# Designing a minibinder against a NUDIX hydrolase

The target is a NUDIX hydrolase from Alphaproteobacteria.

Target sequence: MIRRFGERVKPEKRYTLRHGAYGVLIRNGQVLLTHQSAPLPEFQLPGGGIDPGESAVTALHREVFEETGWAITGLRRLGAFRRFTYMPDYEIWAEKLCTIYLARPVLRRGPPSEPAHRAVWLAPEAALEALENAGDHHFLQSALRSLSRRAA

Starting binder: DISLSSVLKKADVLSPKDRKVLKKLVKEMDKALKKHKKNPEKLRELYKKVAGMFVGKGISDYKKNPNLKELLTQVLIILSEMMDEHDEEVARQ

Predicted structure:
Amino acid sequence: MIRRFGERVKPEKRYTLRHGAYGVLIRNGQVLLTHQSAPLPEFQLPGGGIDPGESAVTALHREVFEETGWAITGLRRLGAFRRFTYMPDYEIWAEKLCTIYLARPVLRRGPPSEPAHRAVWLAPEAALEALENAGDHHFLQSALRSLSRRAA
Amino acid sequence: DISLSSVLKKADVLSPKDRKVLKKLVKEMDKALKKHKKNPEKLRELYKKVAGMFVGKGISDYKKNPNLKELLTQVLIILSEMMDEHDEEVARQ
């Protein structure tokens, strides 16, 4: 069963299903996030929509590169969540099915190519504090707890 | 455009306490970023300091202060980009 985070489903709205892949990205004990400046300023797990015919893994590699400039490795699926929200840039009500991976950034190949996104590094506690999306927060927290137990 | 001079100019909208903290931080960042004296250990130290501010250490709670949130975010972006540029330069060598 895929857990819902965020707004409750509005029975009067028709939601468009949108599949996406997002990454909990950790390197040298630091978390790589993206900051979206528009439509609203928000720290987010890097990722985005899966294109037609594209796998979630391929989409994650592409979206992380576009939003942060980083290449990633060691992808491991953590799970998924659903978020029901209005997407003003697309003018739709969306059911976002967000598949979440753990991965490691390995090489920055250049600046981000997405104009509204800036890559940021944060220590784990600060990254948890900065994420406003409850699904993103849940999966970052879960990943950090898992990594801490392995290191102990 | 995100820059240390822009952050410093905008800091005047903050409370006197927060303005003082942010201006000191900007001075330390500017010193660490000087063209002929890059200091990666100092930049890491500053990352830790800014990370502490995001969890309420040494500055007001940014969650209810949009101006402070904006300025701390800009500082974080500058630090992140400088460290990423440094790592790219080392990798090319």

All structures, and all effects of mutations on binding, are computed rather than measured.

## Binder helices 3 and 4

How does Tyr62→Phe + Ser80→Met compare with the starting binder, our initial reference?

Result: It ranks far worse, with no reliable placement on the target. In the reference, loop residue Tyr62 hydrogen-bonds to the backbone of target Glu129, and Ser80 in helix 4 to that of target Trp121. Both mutations remove a hydroxyl, so either may be responsible.

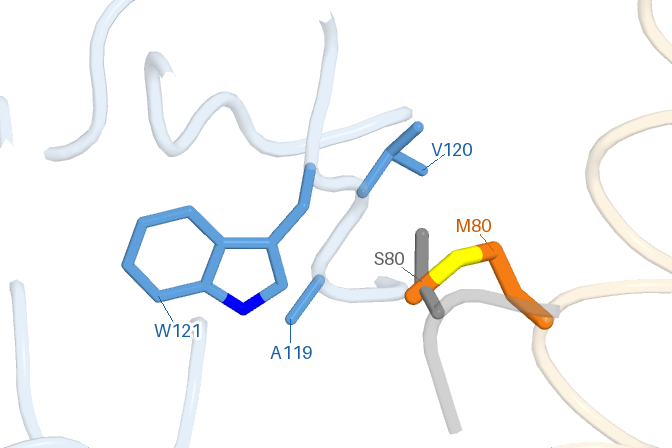
Ser80→Met, with the old side chain gray, the new one orange, and target Ala119, Val120 and Trp121 blue. Each close-up shows one of several predicted models, with close polar atoms joined by dashes; the description keeps to bonds found in a majority of the models.

What does Val50→Glu + Phe54→Lys do in helix 3?

Result: Predicted binding is greatly reduced, and the pose becomes uncertain. Val50 has no stable target contact, but Phe54 rests against target Phe43. Replacing that aromatic pairing with a charge is plausibly costly, though its effect is not isolated.

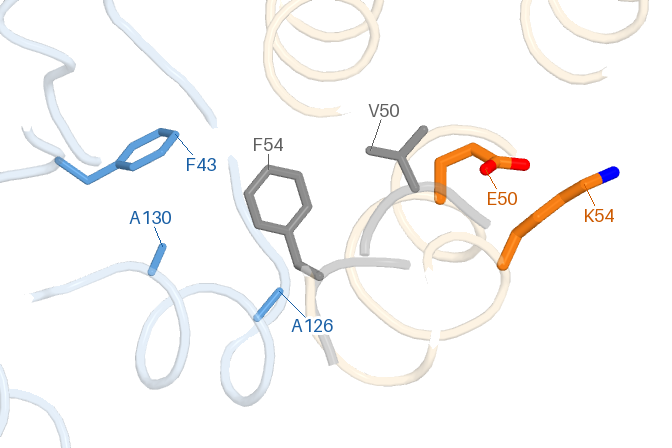
Phe54→Lys + Val50→Glu, overlaid on the reference pose, with target Phe43, Ala126 and Ala130.

How does Ala51→Gln + Ser80→Lys + Glu85→Trp fare?

Result: This mutant ranks lower. Gln51 in helix 3 reaches target Leu122 and Ala126, while Trp85 finds no lasting partner. Lys80 touches target Trp121 without serine's backbone hydrogen bond, and binder Asp84 loses its own bond to Trp121. These losses may outweigh the added packing.

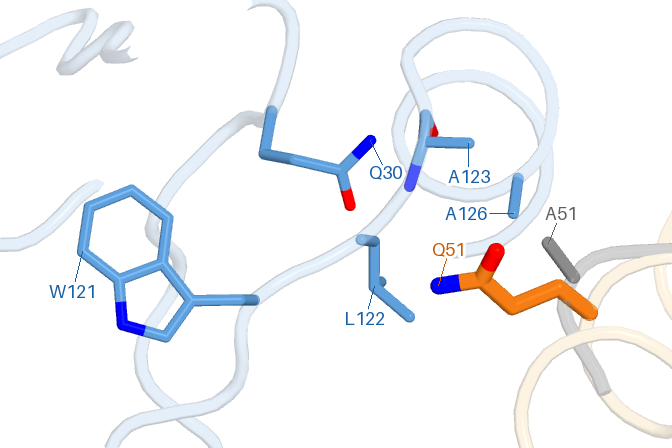
Ala51→Gln with target Gln30, Trp121, Leu122, Ala123 and Ala126.

## Around target Phe43 and Arg108

What happens with Phe54→Tyr alone?

Result: It is predicted to weaken binding. The ring trades target Phe43 for Ala130, binder Leu76 also loses Phe43, and binder Asp84 loses its salt bridge to target Arg108. In this background, the added hydroxyl seems to shift the wider interface.

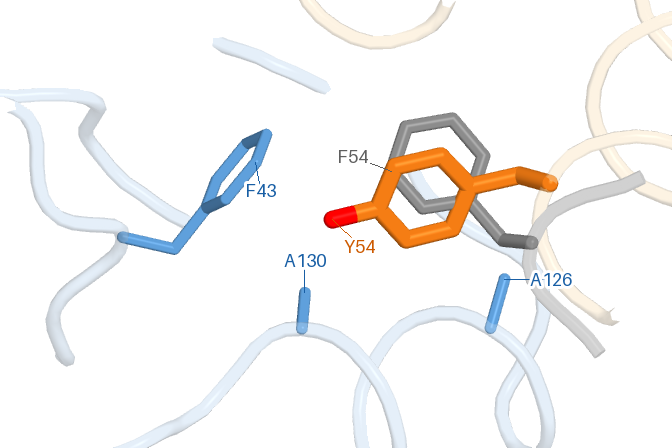
Phe54→Tyr with target Phe43, Ala126 and Ala130.

And Phe54→Tyr + Glu81→Trp?

Result: The pair ranks far below the reference and cannot be placed with confidence. Tyr54 alone costs less, which points to an added penalty from Trp81 in helix 4, perhaps because it cannot reproduce Glu81's salt bridge to target Arg118.

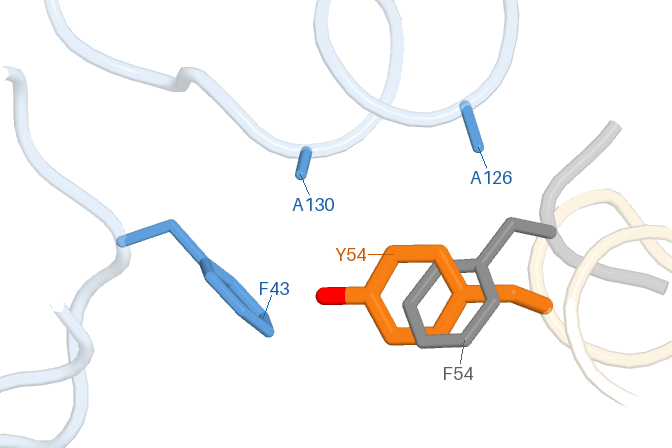
Phe54→Tyr in this mutant, with target Phe43, Ala126 and Ala130.

Where does Glu45→Lys + Glu85→Ile rank?

Result: It ranks worse. Binder position 45 has no consistent target contact in either form, and position 85 only grazes target Arg108 before and after. The contacts do not explain the drop.

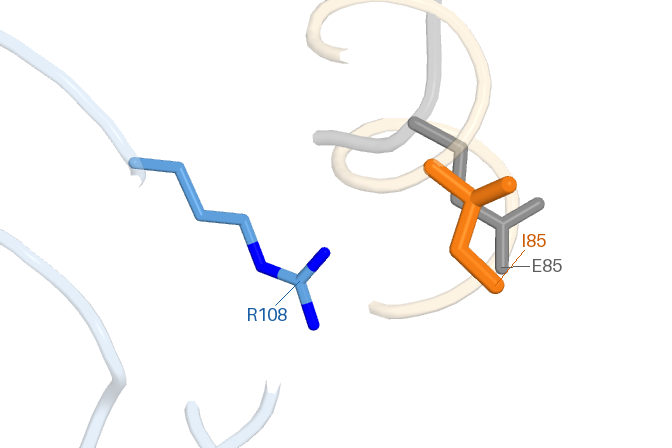
Glu85→Ile with target Arg108.

What follows from Thr73→Leu + Ser80→Tyr in helix 4?

Result: Predicted binding falls sharply, and no dependable pose emerges. Thr73 sits against target His35 and Phe43, while Ser80 lies on target Val120 and bonds to the Trp121 backbone. Larger side chains may crowd this close approach.

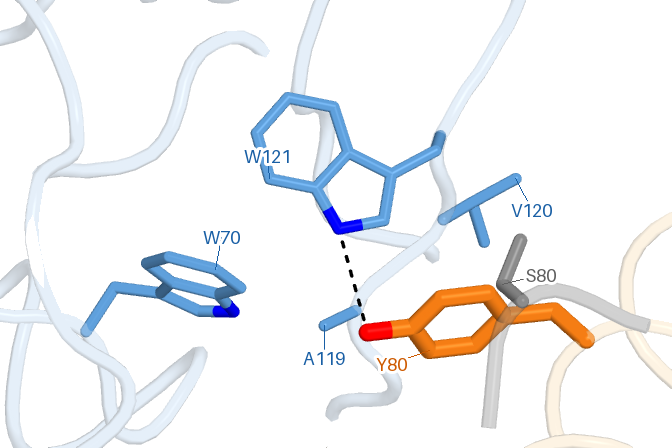
Ser80→Tyr with target Trp70, Ala119, Val120 and Trp121.

How does Phe54→Val + Glu88→Asp compare?

Result: It ranks far lower, with its placement unresolved. Valine lacks the ring that meets target Phe43, and aspartate shortens the helix 4 side chain that pairs with target Arg108. Lost reach at either site could matter.

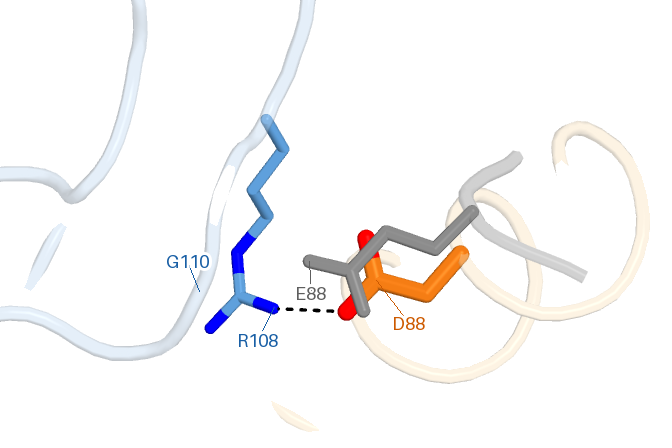
Glu88→Asp with target Arg108 and Gly110.

What about Ile2→Arg + Leu76→Met + Glu81→Asp?

Result: The combination is predicted to weaken binding greatly, leaving no trustworthy pose. In the reference, Leu76 nestles among target Phe43, Val120 and Leu122, and Glu81 pairs with target Arg118, which binder Ile2 brushes. Altered packing, a shorter acid or repulsion between arginines could each contribute.

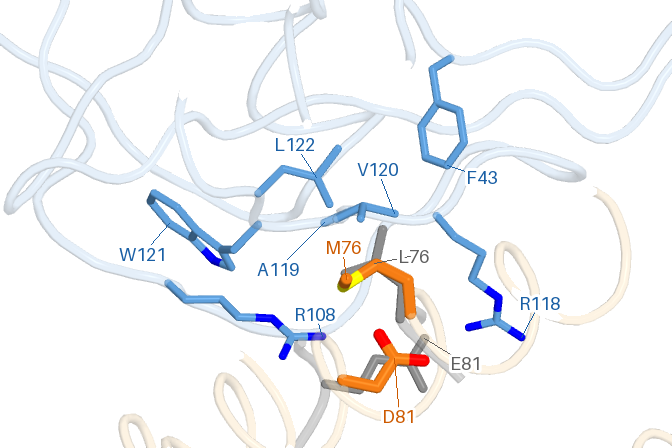
Leu76→Met + Glu81→Asp with target residues including Phe43, Arg118, Val120 and Leu122.

What is the effect of Thr73→Val alone?

Result: The mutant ranks far worse and has no convincing docked position. Valine is about the size of threonine but has a methyl in place of the hydroxyl. This suggests that polarity matters beside target His35 and Phe43, although Thr73 shows only packing there.

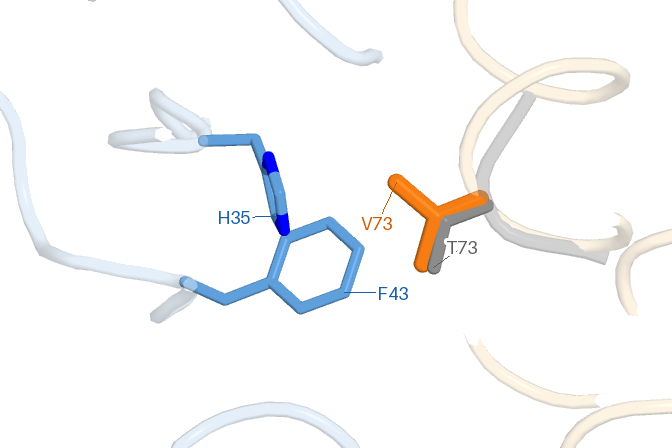
Thr73→Val with target His35 and Phe43.

## Binder helix 3 and its surroundings

How does Asn39→Asp + Gly56→Ser fare?

Result: It ranks better and becomes the reference. Neither loop position 39 nor helix 3 position 56 steadily touches the target, before or after. Elsewhere, binder Phe54 gains target Leu122, and binder Glu81 switches its salt bridge from target Arg118 to Arg108. The benefit may be indirect and cannot be assigned to either mutation.

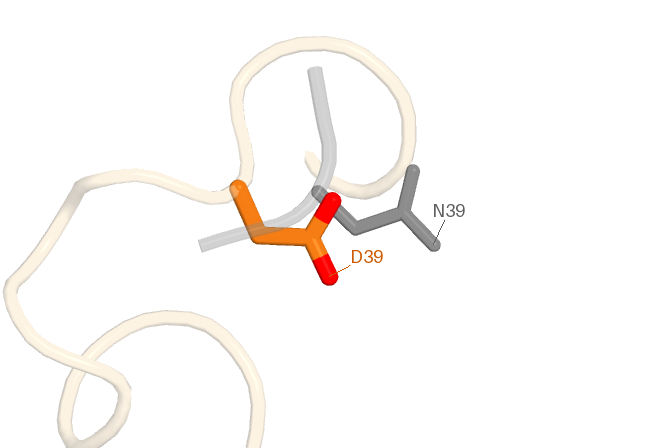
Asn39→Asp, with no target residue near enough to draw.

What does Phe54→Met + Val55→Leu + Ser80→Leu do?

Result: Predicted binding is much reduced, and the complex is no longer reliably modelled. In the reference, Phe54 meets target Phe43 and Leu122, and Val55 meets target Glu125 and Ala126. Enlarging Ser80 at its backbone bond to target Trp121 is again a suspect, but so is reshaping those contacts.

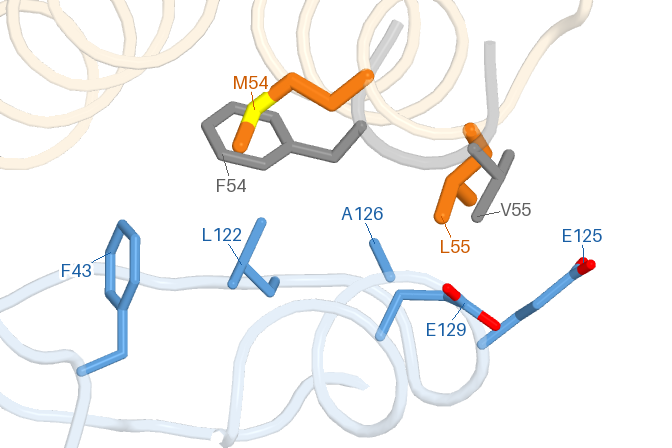
Val55→Leu + Phe54→Met, overlaid on the reference pose, with target Phe43, Leu122, Glu125, Ala126 and Glu129.

Where does Val21→Ala + Tyr47→Asn + Phe54→Tyr rank?

Result: It ranks higher, and all three mutations carry forward. Asn47 gives up tyrosine's packing and some backbone bonds but keeps hydrogen bonds to target Gln30 and the Trp121 backbone. Tyr54 only skims target Phe43 and Ala126, and position 21 in helix 2 stays out of steady contact. Binder Met83 gains target Trp121 and binder Glu81 regains target Arg118, while binder Tyr62 and Lys63 release target Glu129. Tyr54 ranks worse alone, so its effect either depends on context or is outweighed here.

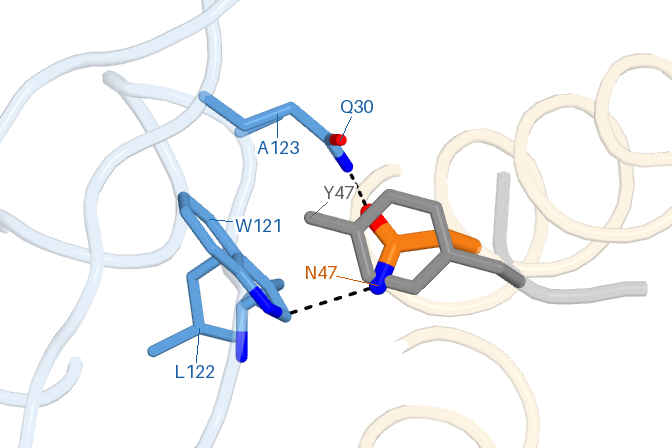
Tyr47→Asn with target Gln30, Trp121, Leu122 and Ala123.

## Binder helix 4 and the N-terminal loops

How does Glu81→Tyr + Ala91→Tyr compare with this reference?

Result: It ranks lower. Tyr91 touches target Leu107, as alanine already does, while Tyr81 forfeits the salt bridge to target Arg118 without finding another partner. The lost charge pair is a likely cause.

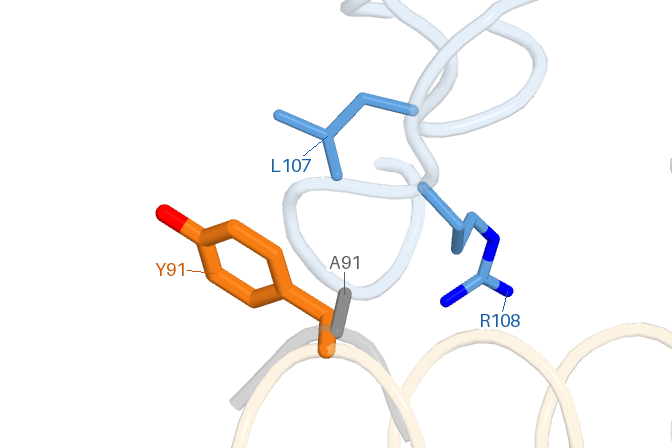
Ala91→Tyr with target Leu107 and Arg108.

What happens with Ile2→Trp + Thr73→Tyr + Glu85→Gln?

Result: Predicted binding drops steeply. Trp2 now lies against target Arg118, Tyr73 adds a hydrogen bond to target His35, and position 85 still grazes target Arg108. Binder Ile77 loses His35, possibly displaced by the tyrosine, but the contacts hardly explain so large a fall.

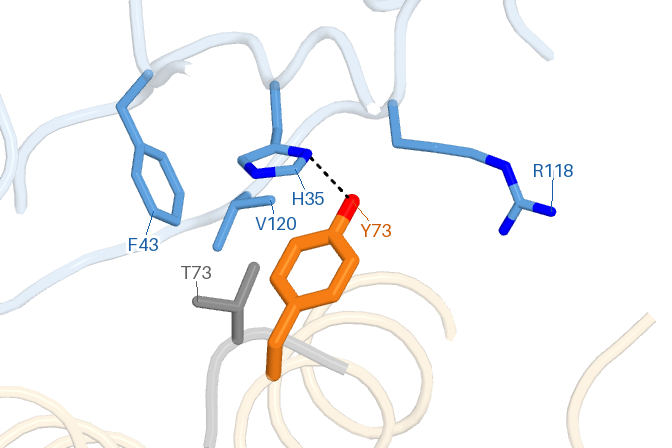
Thr73→Tyr with target His35, Phe43, Arg118 and Val120.

What does Lys69→Phe do?

Result: It is predicted to weaken binding. A salt bridge to target Glu132 is exchanged for packing against target Phe43, and the charge pair appears to be worth more.

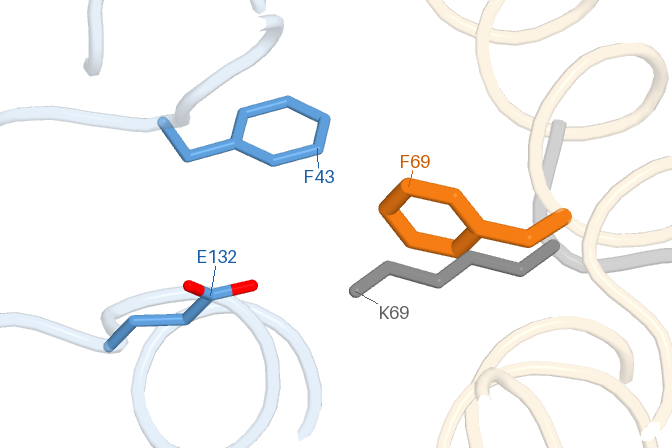
Lys69→Phe with target Phe43 and Glu132.

How does Lys10→Gly fare?

Result: Predicted binding is improved, and the mutation is kept. Neither residue engages the target steadily, so contacts offer no explanation. Glycine may suit this loop's backbone shape.

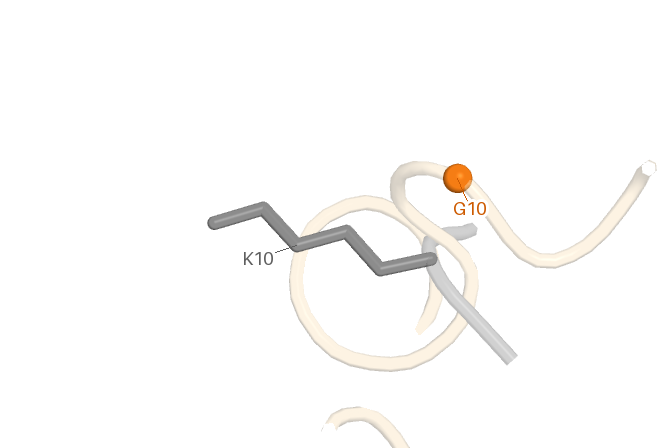
Lys10→Gly, with the old binder overlaid on the new pose and no target residue near enough to draw.

## The whole interface

The best design carries Lys10→Gly + Val21→Ala + Asn39→Asp + Tyr47→Asn + Phe54→Tyr + Gly56→Ser. It ranks far better than the start, and its interface is predicted with confidence.

Final binder: DISLSSVLKGADVLSPKDRKALKKLVKEMDKALKKHKKDPEKLRELNKKVAGMYVSKGISDYKKNPNLKELLTQVLIILSEMMDEHDEEVARQ

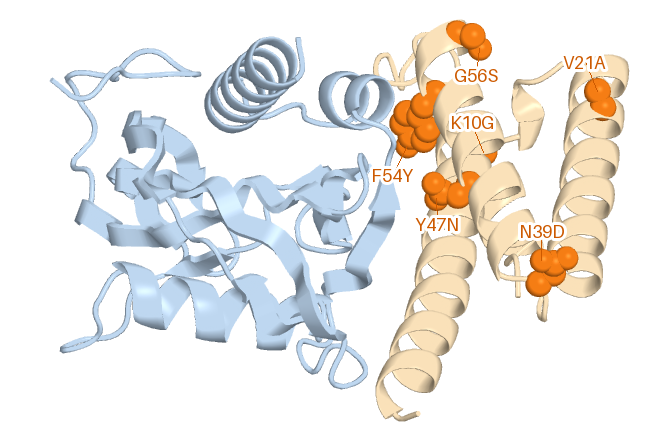
The final complex, with the target pale blue, the binder pale orange and side chains that differ from the start as orange spheres.

The predictions favor an interface carried mainly by binder helix 4, with charges matched to the target's: Lys69 to target Glu132, Glu81 to target Arg118, Asp84 and Glu88 to target Arg108, and Asp87 to target Arg27. They favor small hydroxyl-bearing residues where the helix meets the target's strands, namely Thr73 beside target His35 and Phe43, and Ser80 at the backbone of target Trp121. Binder Leu76, Ile77 and Met83 supply hydrophobic packing.

On helix 3, the favored design has an aromatic ring at position 54 against target Phe43, a compact Val55 against target Glu125 and Ala126, and a polar Asn47 bonding to target Gln30.

The predictions argue against replacing Thr73, trading salt bridges for aromatic bulk, enlarging Ser80 or removing the ring at position 54, although the last two are tested only alongside other mutations. Positions outside the interface also deserve attention, since every mutant that ranks higher changes at least one.